# A minibinder on the loops of a bacterial VOC family protein

The surface this minibinder covers belongs to a bacterial VOC family protein. It is made mostly of loops, rich in proline, together with the end of a helix and short stretches of strand. The 66-residue binder meets it with a β-sheet.

Target sequence: MPAQLNHTIVWCHDKMQSSAFVADILGLPAPRQFMHFQVVDLDNGVSLDFMEKEGDVALQRYAFLIGEDEFDTVFERISAAGPYWADPPCSKPGEINRHDGGRGVYFADPNGHLLEVITRPYG

Starting binder: GEDDIEVLWESDNQYAVKFKGKYYLVFRMSKDSYLVVTYDKFGNGTKRKLKATADNLLEKLAEFLQ

Folding the sequences together gives this model.
């Protein structure tokens, strides 16, 4: 079997808040507890393992591929949760992009991690 | 001064502001602590902690961003 990403850690200040944010935005099942993680299962079998730490949380980036038919519903949640942007450097909010023939939008999680949903892969 | 801050987005726990031509995202971490974040053109973020309350946030933020 070709190599596939199985899971990765998302560092955060509050794992309950951070995991719920991502699950709610993407319309995924509620996070589950596993060891010290709150786990968000993505539809492709990858999990995001949210781990709390005190002090500095280095900023991470995540992009999620979603269906074009899901974009409007996900975008409603993104726009209700906070500012959103078409592209870095994330200056004036309130726009989406149409790169690569799809739609895309950037937004921040509660830690300042820069998240993105897109309907078509870049490139 | 705090007069130089333009609030572009505001909720109970999050702000997007413009200060002297630059844009910042501000998260409330606690009653007296905020996180101030910017992103570069590649999406790389930097963050700094700010001690402030909701009542004095804009004043403290203006001092902080000088």
């Amino acid at each position: 079997m070709p190599a596939q990403l199985n899971h990765t850690i998302v560092w955060c200040h509050d794992k309950m808040q951070s995991s719920a944010f991502v699950a709610d935005i993407l319309g995924l099942p509620a996070p589950r507890q596993f060891m010290h993680f709150q786990v968000v299962d993505l539809d492709n079998g990858v999990s995001l393992d949210f781990m709390e730490k005190e002090g500095d949380v280095a900023l991470q980036r995540y992009a999620f591929l979603i269906g074009e038919d899901e974009f409007d519903t996900v975008f409603e949640r993104i726009s209700a949760a906070g500012p959103y942007w078409a592209d870095p450097p994330c200056s004036k909010p309130g726009e989406i992009n149409r790169h690569d023939g799809g739609r895309g939008v950037y937004f921040a999680d509660p830690n300042g991690h820069l998240l993105e949903v897109i309907t078509r892969p870049y490139g | 001064g705090e007069d130089d801050i333009e609030v572009l987005w505001e909720s109970d726990n999050q702000y997007a502001v413009k200060f002297k031509g630059k844009y910042y995202l501000v998260f409330r971490m606690s009653k007296d602590s905020y996180l101030v974040v910017t992103y570069d053109k590649f999406g790389n973020g930097t963050k700094r902690k700010l001690k402030a309350t909701a009542d004095n946030l804009l004043e403290k933020l203006a001092e902080f961003l000088q």

All structures and binding outcomes here are computed predictions, not laboratory measurements. Each trial makes one or two swaps in the baseline, the best binder so far, and only improvements are carried forward.

## The face of the sheet

In trial 1, what L8→M/W9→V produces is weaker predicted binding. Methionine loses the leucine's contact with target P93, while valine reaches only P83 of the target's A81–P83 stretch, which tryptophan covered. Either loss on the first strand could be responsible.

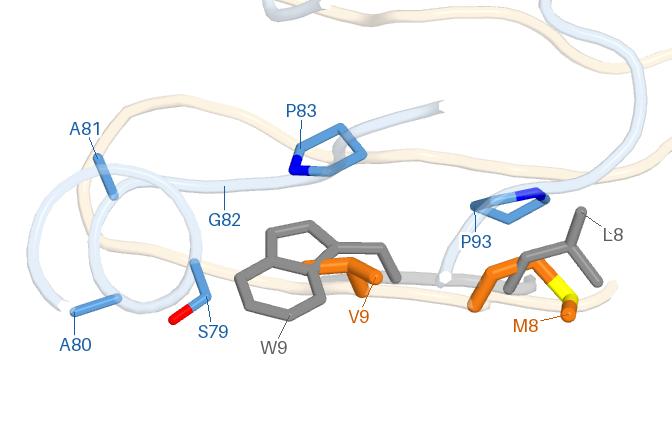
L8→M/W9→V beside target S79–P83 and P93, with old side chains gray, new ones orange and target residues blue. These views use one predicted model apiece and draw its polar contacts as dashes; the text goes by what most predictions agree on, which may be fewer bonds.

Trial 2 evaluates A16→M/K41→V, and the computed call is neutral. Methionine keeps alanine's contact with target P83 and adds C90 and P93, while valine rests on target P89, which lysine only grazed. The added contacts bring no evident benefit.

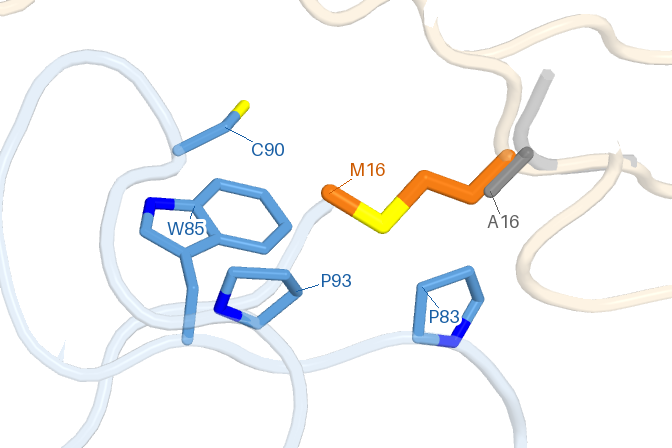
A16→M with target P83, W85, C90 and P93.

Under Q14→L/Y39→Q, in trial 3, predicted binding is far worse. Binder Y39, on the fourth strand, lay against target C90 and L114 and hydrogen-bonded to the G112 backbone, whereas binder Q14 hardly met the target. Losing the tyrosine is the likelier cause, but the variant cannot be placed reliably, so its contacts are unknown.

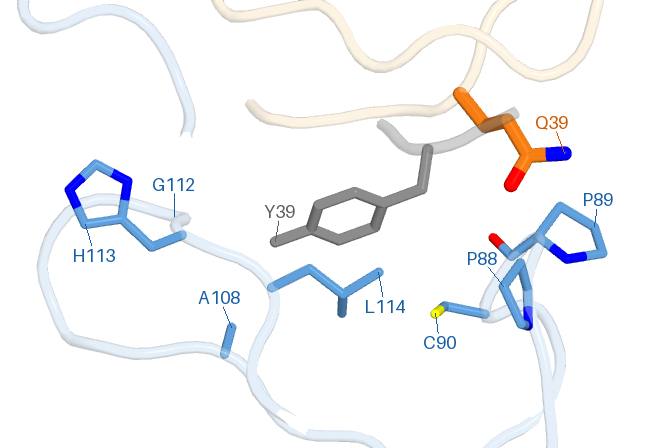
Y39→Q, laid onto the earlier design's pose, near target P88–C90 and G112–L114.

Following M29→R/K47→Q, in trial 4, the binder is predicted to bind more strongly. Arginine lies on target H13, as methionine did, and adds a hydrogen bond to it. Glutamine keeps lysine's bond to the target's V57 backbone and its contact with L59. The salt bridge to target D56 passes to binder K49, and binder V37 settles on target L59. The swaps cannot be credited separately, and both enter the baseline.

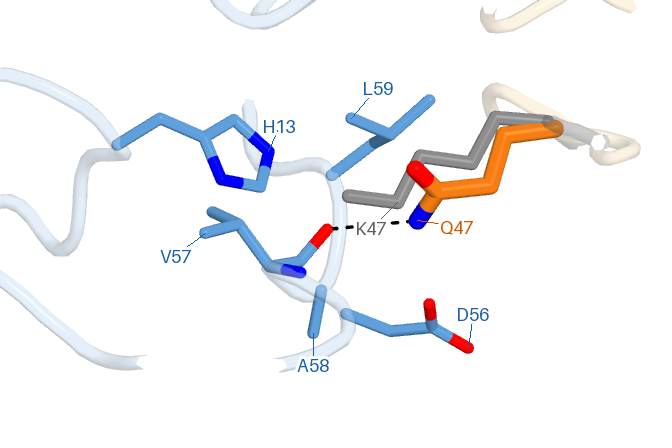
K47→Q with target H13 and D56–L59.

What Y39→W/K41→V produces in trial 5 is far weaker modelled binding. Tryptophan touches target L59, R61, P89, H113 and L114 but lacks tyrosine's bond to G112, while valine, like lysine, only skims the surface. Since K41→V was tolerated in trial 2, suspicion falls on the tryptophan.

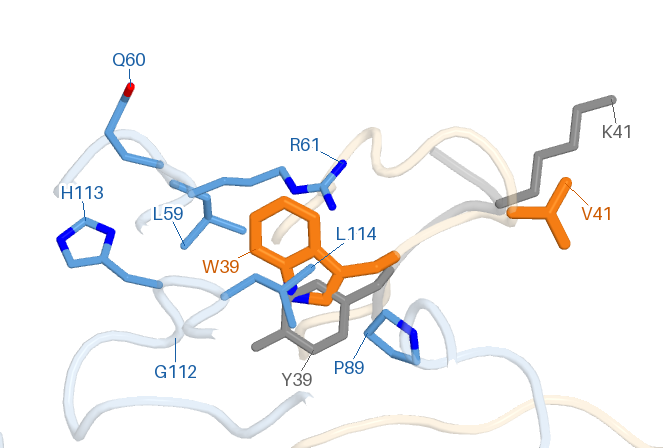
Y39→W/K41→V among target L59–R61, P89 and G112–L114.

## The first strand and the helix

Trial 6 tests L8→F, and the prediction is favorable. In the current baseline the leucine only brushes target P93, whereas phenylalanine lies against both P83 and P93. Aromatic faces pair well with proline rings, which plausibly explains the gain. Elsewhere, binder Y39 trades target C90 for P89, and binder V37 leaves target L59. F8 joins the baseline.

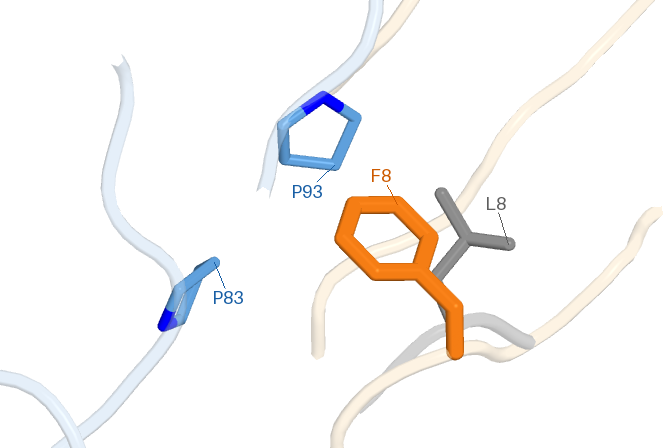
L8→F with target P83 and P93.

Under K60→E, in trial 7, predicted binding is essentially unaffected. Neither side chain at this position on the binder's helix makes lasting contact with the target, which probably explains why reversing the charge matters so little.

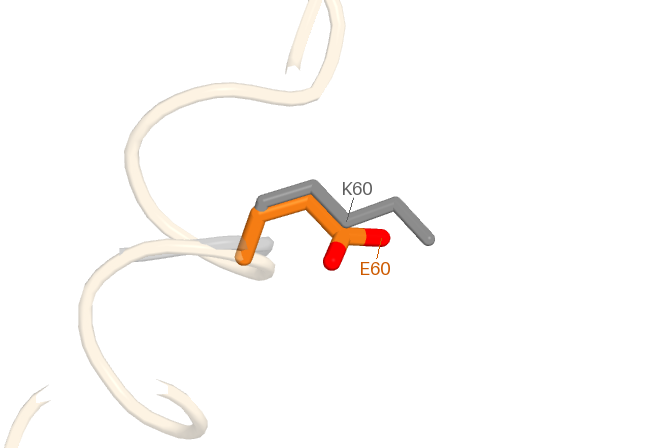
K60→E, with no target residue near enough to be drawn.

## Across the strands

Following Y39→I/F42→M, in trial 8, the binder is expected to bind far more weakly. Isoleucine preserves the packing on target P89 and L114 but has no hydroxyl to offer the G112 backbone. Methionine retains the binder's main-chain bond to target R61. Farther off, binder R29 loses a baseline hydrogen bond to the target's P110 backbone, and binder K49 loses its salt bridge. The missing tyrosine is again the suspect, though it is not isolated.

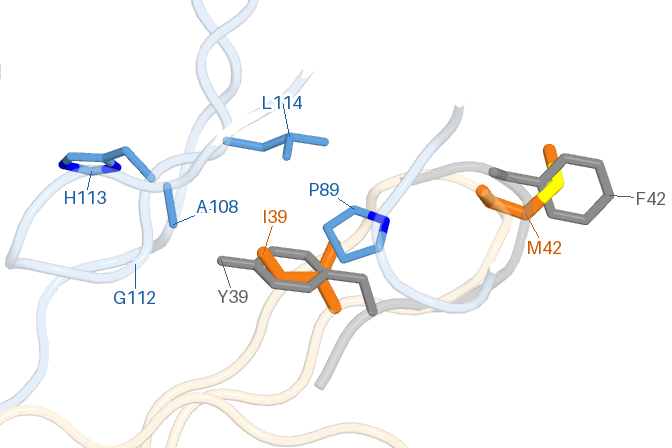
Y39→I/F42→M with target P89, A108 and G112–L114.

In trial 9, W9→V/Q47→W produces far weaker predicted binding. Valine gives up tryptophan's contacts with target A80 and A81. The new W47 keeps glutamine's contacts with target V57 and L59 and also touches D56, while binder F8 slips off target P83 and binder R29 loses its bond to target P110. As in trial 1, valine may be too small for position 9, although either swap could contribute.

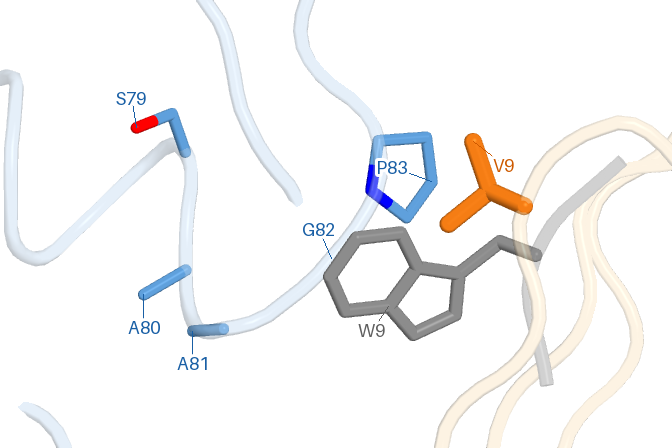
W9→V against target S79–P83.

For L25→V/F27→L, in trial 10, the computed call is neutral. Valine still meets target W85, but leucine only grazes the target's D109–G112 turn, where phenylalanine packed. Binder F8 and R29 lose the same contacts as in trial 9, so those losses alone seem unlikely to explain that trial's decline.

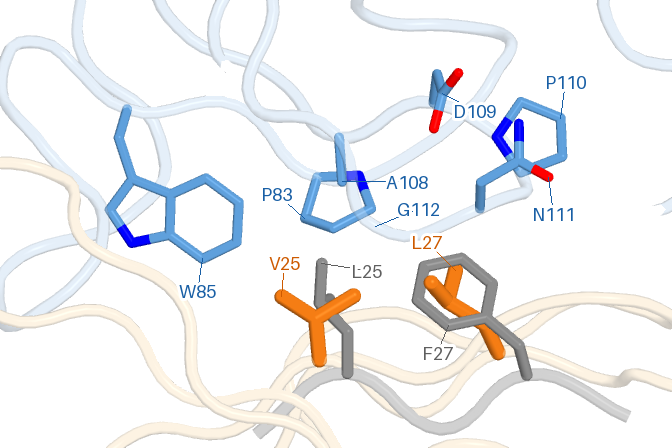
L25→V/F27→L with target P83, W85 and A108–G112.

Under L35→Q/F64→L, in trial 11, modelled binding is better. Leucine 35 of the binder scarcely reached target H13 and N111, whereas glutamine hydrogen-bonds to the N111 backbone. An amide suits such an accessible peptide group, and binder position 64 has no steady contact before or after. The new bond is thus a plausible but unproven cause, and both swaps enter the baseline.

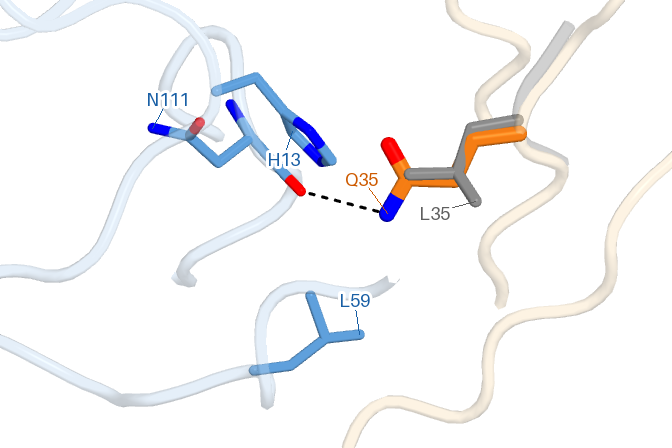
L35→Q near target H13, L59 and N111.

## Around the target's prolines

Following G43→E, in trial 12, the binder is predicted to bind more weakly. Where glycine made only glancing contact, glutamate forms a salt bridge with target R61, hydrogen-bonds to Y106 and packs against P88, Y106 and L114. However, it also approaches the negative charge of target E116, and binder F42 loses its backbone bond to target R61. These costs apparently outweigh the gains.

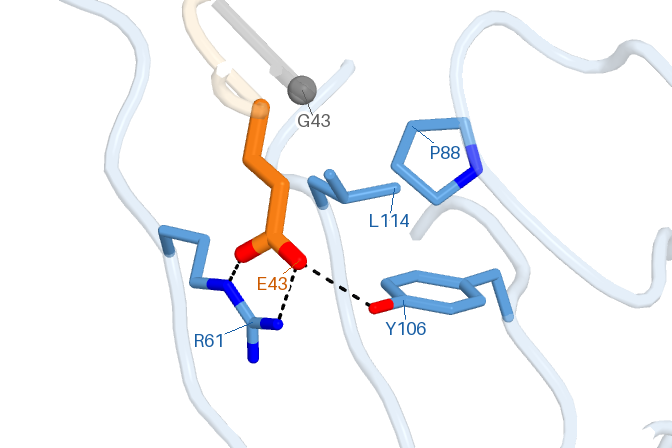
G43→E among target R61, P88, Y106 and L114.

What F8→V/Y23→K produces in trial 13 is weaker computed binding. Valine holds neither of the target prolines that phenylalanine reached, and lysine meets target C90 instead of the S91–P93 stretch that tyrosine covered. Removing either ring could account for the decline.

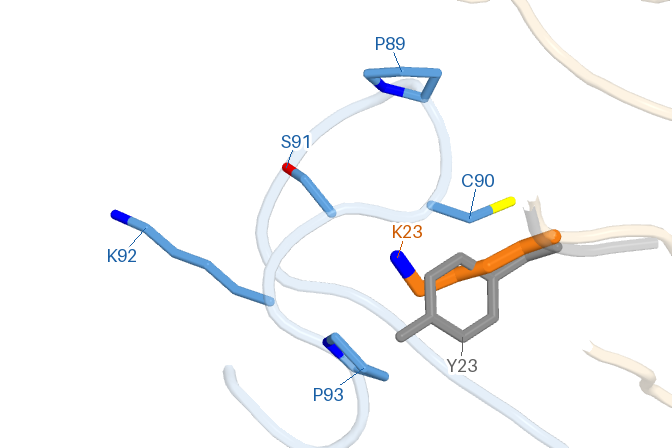
Y23→K beside target P89–P93.

Trial 14 evaluates W9→Y, and the prediction is neutral. Tyrosine lets go of target A80 but still covers A81–P83 and adds a hydrogen bond to the A81 backbone. Another broad aromatic seems able to stand in here, though the baseline keeps W9.

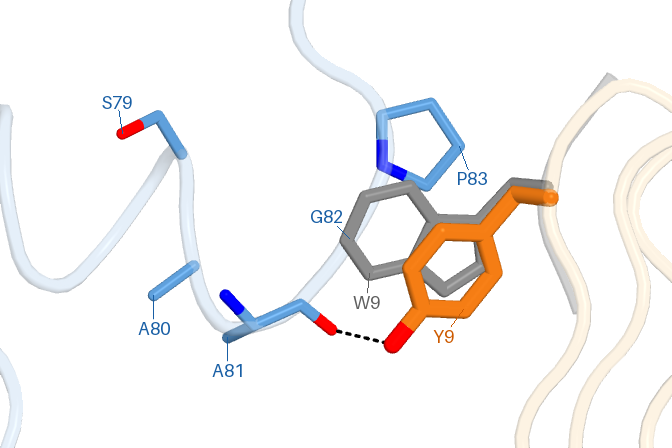
W9→Y against target S79–P83.

Under Y39→P, in trial 15, predicted binding is far worse. Proline touches only target C90, giving up P89, L114 and the G112 bond. Binder Y23 also leaves target S91 and K92, and binder F42 loses its bond to target R61. This swap isolates position 39, although proline, lacking a backbone NH, may distort the strand as well as remove the tyrosine's contacts.

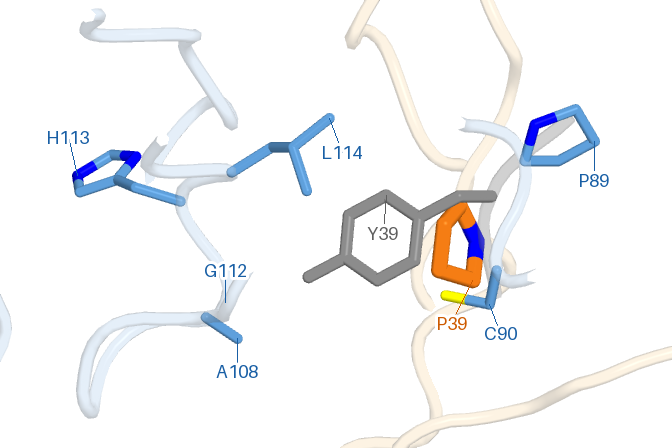
Y39→P with target P89, C90, A108 and G112–L114.

Following W9→Y/E59→K, in trial 16, the binder is expected to bind about as strongly as before. Tyrosine repeats its contacts from trial 14, and position 59 on the binder's helix forms no lasting contact with either charge. Neither swap is kept.

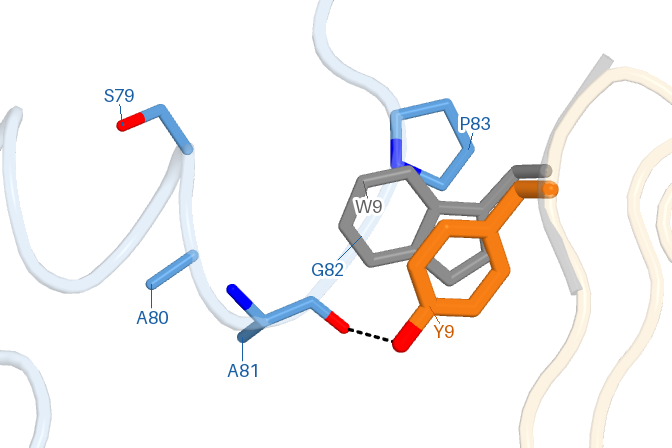
W9→Y beside target S79–P83.

## What the surface asks of a binder

The best design is the baseline set in trial 11. It carries L8→F/M29→R/L35→Q/K47→Q/F64→L and is predicted to bind far better than the start, with a confidently modelled interface.

Final binder: GEDDIEVFWESDNQYAVKFKGKYYLVFRRSKDSYQVVTYDKFGNGTQRKLKATADNLLEKLAELLQ

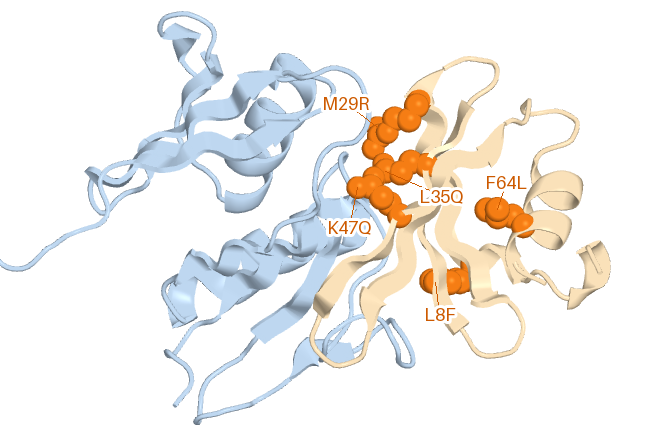
The final complex, with the target pale blue, the binder pale orange and the side chains that differ from the start as orange spheres.

Above all, the predictions favor tyrosine at binder position 39, where it both packs against target P89 and L114 and bonds to the G112 backbone. Every variant lacking it fares far worse. They also favor aromatic rings over target P83 and P93: phenylalanine at binder position 8, tryptophan or tyrosine at 9 and, less certainly, tyrosine at 23.

Around these rings, the favored design uses polar side chains that reach the target's backbone. Binder R29, Q35 and Q47 bond to target P110, N111 and V57 respectively, though each arrives in a paired swap, and binder K49 pairs with target D56. Smaller hydrophobic residues are tolerated at binder positions 25 and 27, as are charge reversals at 59 and 60.

The predictions argue against replacing binder Y39, against glutamate at binder position 43 and, on the evidence of paired swaps, against valine at 8 or 9. Added contacts are a poor guide on this surface when they come at the price of an existing backbone hydrogen bond.